# Shaping a minibinder for the exodeoxyribonuclease VII small subunit

The binder covers a long, mostly helical surface of the bacterial exodeoxyribonuclease VII small subunit, where hydrophobic side chains lie among charged ones.

Target sequence: MSEKKMTYTKAMAELQDIVSHIEKADIDVDILADKVKRAIFLIKFCREKLYATDKEIKKVLSEIEEMSEQQNKVKDNEP

The starting binder, 92 residues in three helices: MSEFEEELEEIKERLKGVENKLPVEKEDQLRRMKEEGVSPEEREEKEEKIEEIIELIREALEAIEEEMEILEEEGLEEAEEEIEEVIEEEKS

A model of the two together, with the target as the first chain:
Amino acid sequence: MSEKKMTYTKAMAELQDIVSHIEKADIDVDILADKVKRAIFLIKFCREKLYATDKEIKKVLSEIEEMSEQQNKVKDNEP
Amino acid sequence: MSEFEEELEEIKERLKGVENKLPVEKEDQLRRMKEEGVSPEEREEKEEKIEEIIELIREALEAIEEEMEILEEEGLEEAEEEIEEVIEEEKS
């Protein structure tokens, strides 16, 4: 688990924890506002992280398909 | 990533529950403040802060809905499964 870099998995786990806090009916406007702003940041971060990763994977898959007549990378456990 | 889509959907439902509860809780808190003799200025300030929180939650819901629309529109569900495989490889 990397401590320096926030991954999608860590961000999603933190987001779910924050949502649980928000769900409690204990409205403290100062704390709740900070929690919701953090949640919005995490939602956008997760979306952007997946978008960037998806583009990199699609790029790799396109390169593999171009080389389908030649093998350039090791295929893992695909049939 | 079927897990990602499921997590977003769960979070969306939970935040919608909060969006539905907050207006009622706002009115309850404002009514109690009035009964306790809290000044109109303090009640108005509290109301504005709670309404800001409600708007922030709506913004979060829109962000989730936008992400899910992008996933369906571009066929990212297939890529999600392949991304999940890559993430697991890095995690191990």

Every structure and binding change here comes from a model's prediction, not from measurement. Each design adds swaps to the parent sequence, the best binder so far.

## Val18→Ala, Leu22→Tyr, Glu59→Lys, Val86→Ala

Does redistributing bulk along helix 1 help? Computed binding holds about steady. Tyr22 hydrogen-bonds to the backbone of target Ile22, while the smaller Ala18 gives up most of its packing, so the effects may cancel.

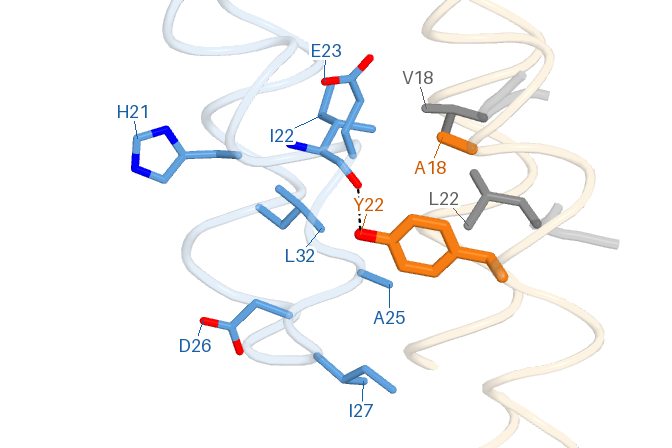
Leu22→Tyr and Val18→Ala near target Ile22, Glu23 and Leu32, with old side chains gray, new ones orange and target residues blue. Here and below, any dashes link polar atoms that lie close in one sampled model; a bond that most other predictions lack is treated as absent in the text.

## Gln29→His, Ile53→Met, Glu67→Leu

What comes of reshaping helix 2's hydrophobic face? The design ranks about level. Met53 extends to target Val36, and Leu67 adds target Ile43, Cys46 and Leu50, but binder Phe4 loses packing. New contacts need not bring a net gain.

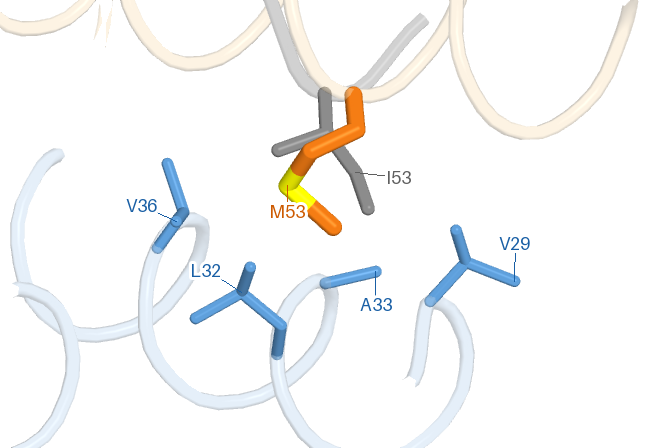
Ile53→Met beside target Val29, Leu32, Ala33 and Val36.

## Gln29→Val, Ile64→Phe, Glu82→Leu, Ile87→Thr

Does a ring suit position 64? This design ranks worse. Ile64 rests against target Ile43, where phenylalanine may be too bulky, but the new complex is too uncertain to tell.

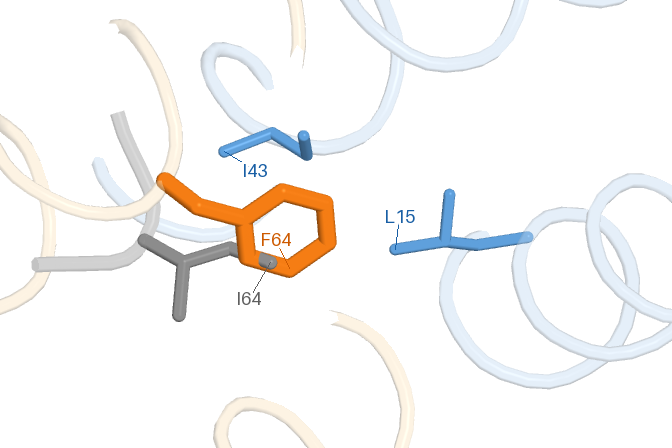
Ile64→Phe near target Leu15 and Ile43.

## Leu8→Ile, Gln29→Trp, Ile57→Trp, Ile64→Val

How about two tryptophans and a smaller residue 64? Computed binding goes down, and the binder cannot be placed reliably. Trp57 may crowd target Val36, while Val64 may fall short of target Ile43.

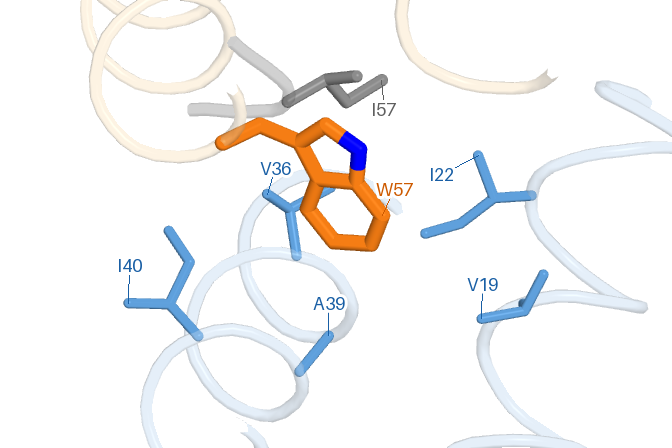
Ile57→Trp near target Val19, Ile22 and Val36.

## Leu15→Phe, Ile50→Ala, Ala60→Val, Glu85→Arg

Do larger hydrophobic residues at 15 and 60 matter? The prediction scarcely moves. Phe15 meets target Val19 as leucine does, and Val60 reaches target Val36, though packing on target Ile27 and Thr53 is lost elsewhere.

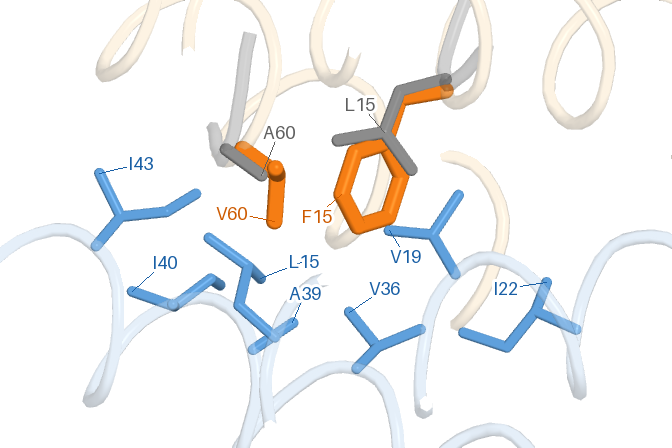
Leu15→Phe and Ala60→Val near target Val19, Val36 and Ile40.

## Ala63→Lys, Glu66→Trp, Ile83→Thr, Glu85→Arg

What if the binder becomes more positive? It roughly ties with the parent sequence, still the starting binder. Trp66 forfeits a salt bridge to target Arg47, Lys63 lies against target Ile43, and Thr83 trades target Thr53 and Ile57 for Leu50. The bridge seems dispensable.

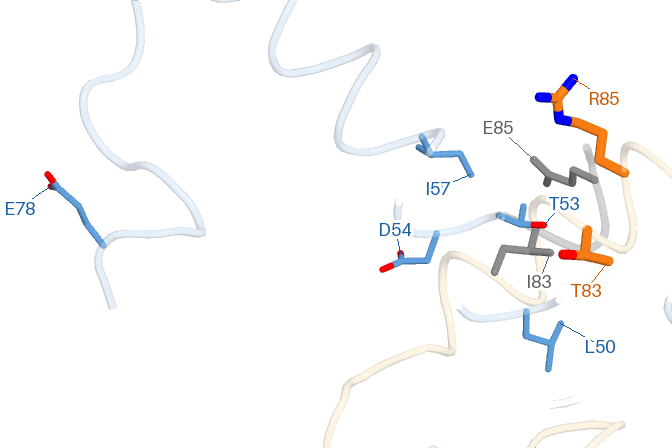
Ile83→Thr and Glu85→Arg with target Leu50, Thr53 and Ile57.

## Phe4→Pro, Glu67→Asn, Lys91→Asp

How do an early proline and a short amide fare? The design brings a large predicted gain and becomes the parent sequence. Where Glu67 simply leans on target Arg47, Asn67 hydrogen-bonds to it and to the backbone of target Ile43. An amide can both donate and accept hydrogen bonds, which may suit this spot on helix 2.

Pro4 sheds most of phenylalanine's packing, while binder Leu8 picks up target Met12. No single swap can claim the credit.

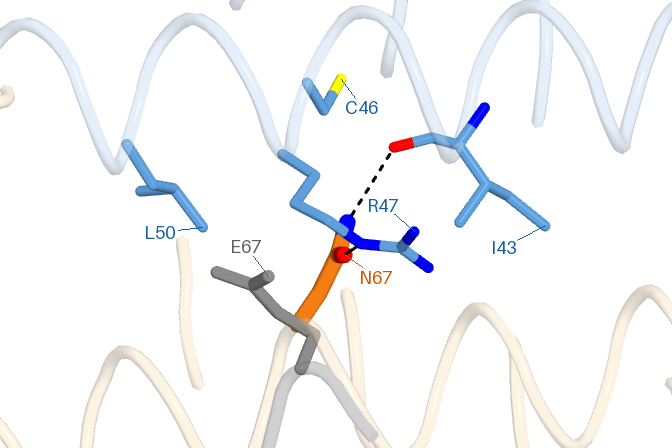
Glu67→Asn beside target Ile43, Cys46, Arg47 and Leu50.

## Leu15→Asp, Lys21→Glu, Ile70→Phe

What happens with two more acids on helix 1 and a ring at 70? Computed binding goes down sharply, leaving no trustworthy arrangement of the chains. Leu15 covers target Val19, and burying a charge there is probably costly.

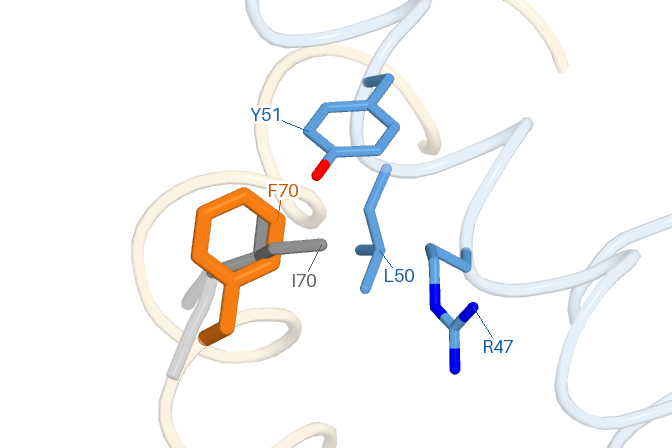
Ile70→Phe near target Arg47, Leu50 and Tyr51, with the variant laid onto the earlier design's pose.

## Leu8→Phe, Lys21→Arg, Lys49→Arg, Ile70→Phe

And the same ring in different company? This design comes out ahead in the prediction, and its swaps carry forward. Ile70 touches target Arg47 and Tyr51, whereas Phe70 spreads across target Leu50, Tyr51 and Asp54. Phe8 keeps target Met12 and adds Cys46 and Leu50, and Arg49 forms a salt bridge with target Asp30.

Broad rings plausibly cover this largely hydrophobic stretch better. The previous loss therefore seems unlikely to come from Phe70 alone.

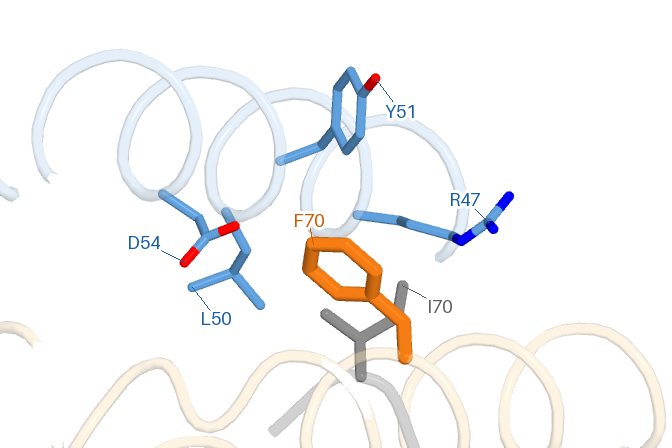
Ile70→Phe with target Arg47, Leu50, Tyr51 and Asp54.

## Leu15→Tyr, Arg49→Lys, Glu74→Leu

Does tyrosine suit position 15? The result is a large predicted loss. Tyr15 still meets target Val19 and Lys49 still pairs with target Asp30, but Leu74 drops the salt bridge to target Lys58. Since an earlier design tolerates Phe15, the hydroxyl or that missing polar link is a likelier cause than ring size.

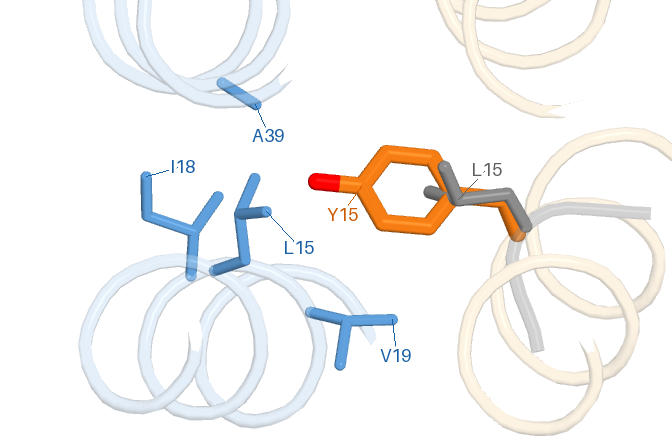
Leu15→Tyr near target Leu15, Ile18, Val19 and Ala39.

## Glu7→Gln, Glu66→Lys, Glu74→Asn, Ile87→Leu

What does replacing three glutamates do? Computed binding goes up, making this the parent sequence. Asn74 exchanges the salt bridge to target Lys58 for a hydrogen bond and removes a negative charge beside target Asp54, which may relieve repulsion.

The other contacts explain little. Gln7 stays on target Met12 but loses a hydrogen bond to target Tyr8, Lys66 sits near the like-charged target Arg47, and Leu87 has no lasting target partner.

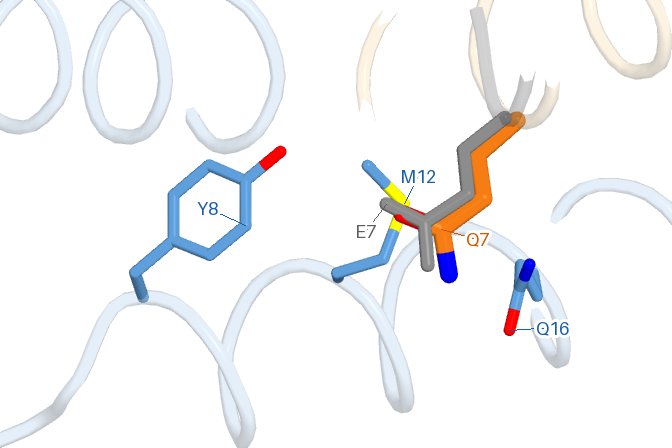
Glu7→Gln near target Tyr8, Met12 and Gln16.

## Leu22→Ile, Asn67→Ser, Leu76→Gln, Ala79→Phe

How does a smaller polar residue do at 67? The design comes out behind in the prediction. Ser67 lacks asparagine's hydrogen bonds, and Gln76 on helix 3 leaves target Leu50 and Asp54. Either loss could outweigh the wider packing of Phe79.

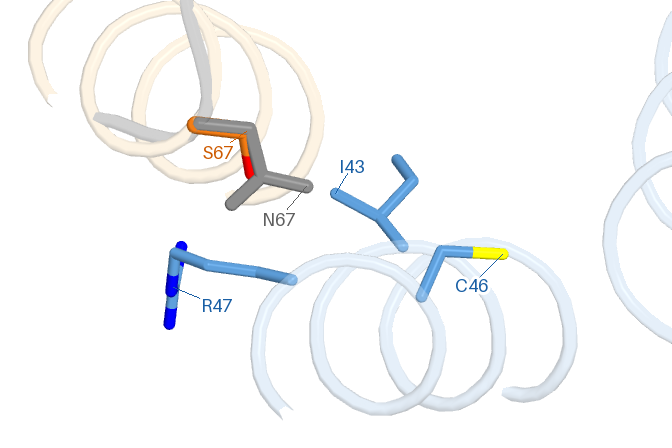
Asn67→Ser beside target Ile43, Cys46 and Arg47.

## Lys46→Tyr, Ala60→Lys, Ala63→Leu, Phe70→Leu

What if helix 2's alanines at 60 and 63 grow while residue 70 shrinks? The design ranks far worse. The binder shifts, Leu63 loses target Ile43 and Arg47, and Leu70 disengages too. Small residues may be what lets this helix sit close.

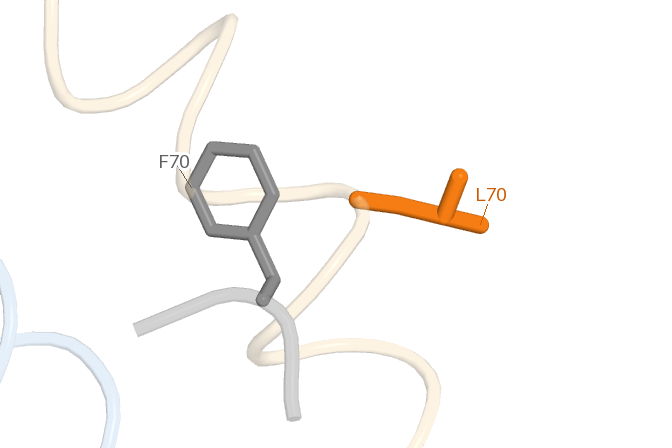
Phe70→Leu, with the old binder laid onto the new pose and no target residue near enough to draw.

## Ile53→Ala, Leu71→Ile, Glu82→Leu, Ser92→Asn

Does size matter at position 53? Computed binding is essentially unchanged, so the parent sequence stays. Ala53 keeps only target Leu32, but binder Ile50 takes up target Val29 and Leu82 meets target Ile57, perhaps compensating.

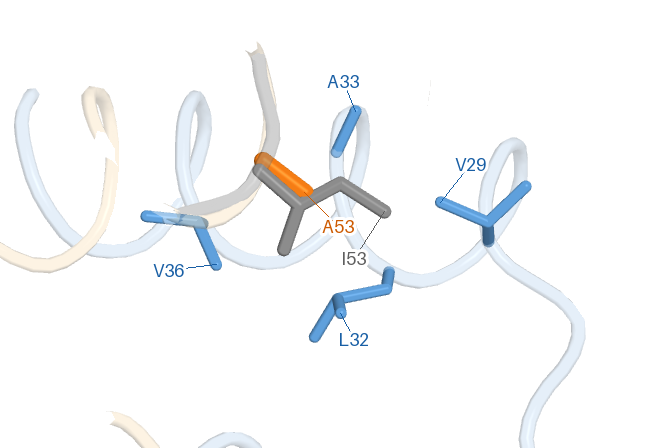
Ile53→Ala near target Val29, Leu32, Ala33 and Val36.

## Gln7→Glu, Ile53→Val, Phe70→Leu, Leu76→Ile

What do four fairly conservative swaps add up to? They give a predicted loss. Leu70 no longer reaches target Asp54, Ile76 loses target Leu50, and Val53 loses target Val29. With alanine tolerated at 53, suspicion falls more on the other swaps.

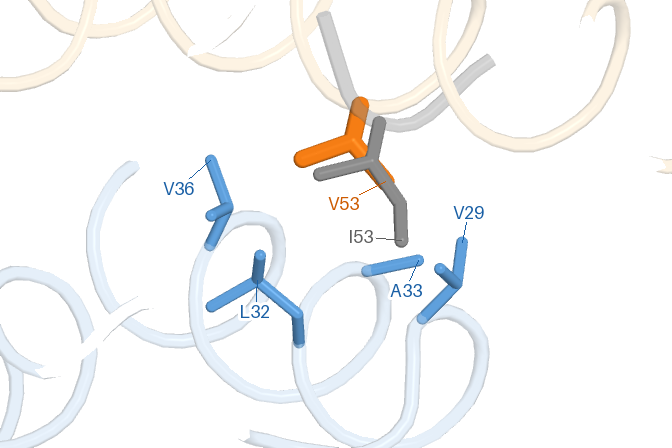
Ile53→Val near target Val29, Leu32, Ala33 and Val36.

## Phe8→Leu, Val38→Ala, Lys66→Glu, Phe70→Leu

What about restoring Glu66 and trading two rings for leucines? Computed binding goes down. The salt bridge to target Arg47 returns, but Leu8 loses target Cys46 and Leu70 loses target Asp54. The charge pair apparently cannot make up for the reduced packing.

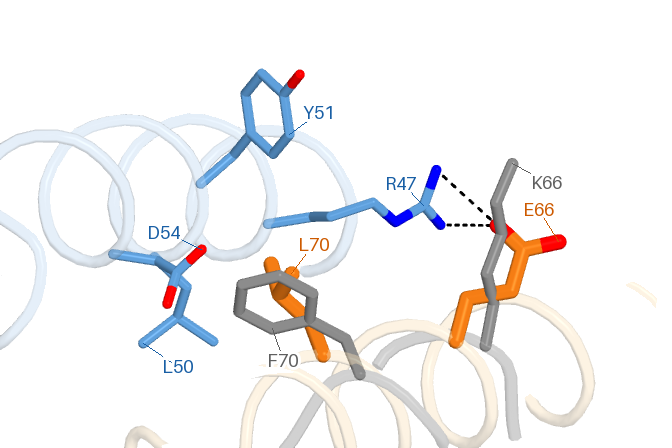
Phe70→Leu and Lys66→Glu near target Arg47, Leu50, Tyr51 and Asp54.

## What this target wants

The best design combines Phe4→Pro, Glu7→Gln, Leu8→Phe, Lys21→Arg, Lys49→Arg, Glu66→Lys, Glu67→Asn, Ile70→Phe, Glu74→Asn, Ile87→Leu and Lys91→Asp. It ranks far better than the start, with a confidently predicted interface.

Its sequence: MSEPEEQFEEIKERLKGVENRLPVEKEDQLRRMKEEGVSPEEREEKEERIEEIIELIREALEAIEKNMEFLEENGLEEAEEEIEEVLEEEDS

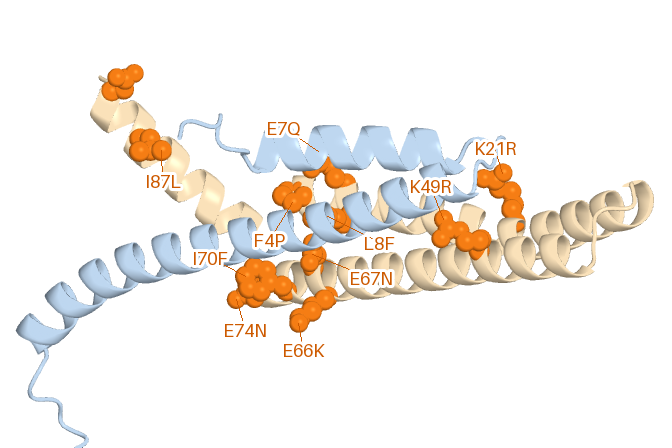
The final complex, target pale blue and binder pale orange, with side chains that differ from the start as orange spheres.

The predictions favor a hydrophobic stripe along the binder. On helix 1, Ile11, Leu15 and Val18 cover target Leu15, Val19 and Ile22. On helix 2, Leu56, Ile57 and Ile64 cover target Val36, Ile40 and Ile43, alongside small alanines at 60 and 63. Phenylalanines at 8 and 70, with Leu76, extend the cover to target Met12, Cys46, Leu50 and Tyr51.

Among polar residues, they favor asparagines at 67 and 74, facing target Arg47 and Lys58, and a positive residue at 49 beside target Asp30. Binder position 53 appears forgiving.

Because the swaps come in groups, these preferences are inferences. With that caution, the predictions argue against aspartate or tyrosine at binder position 15, resizing Ile64, long or bulky residues at 57, 60 and 63, serine at 67, and leucine at 70 or 74.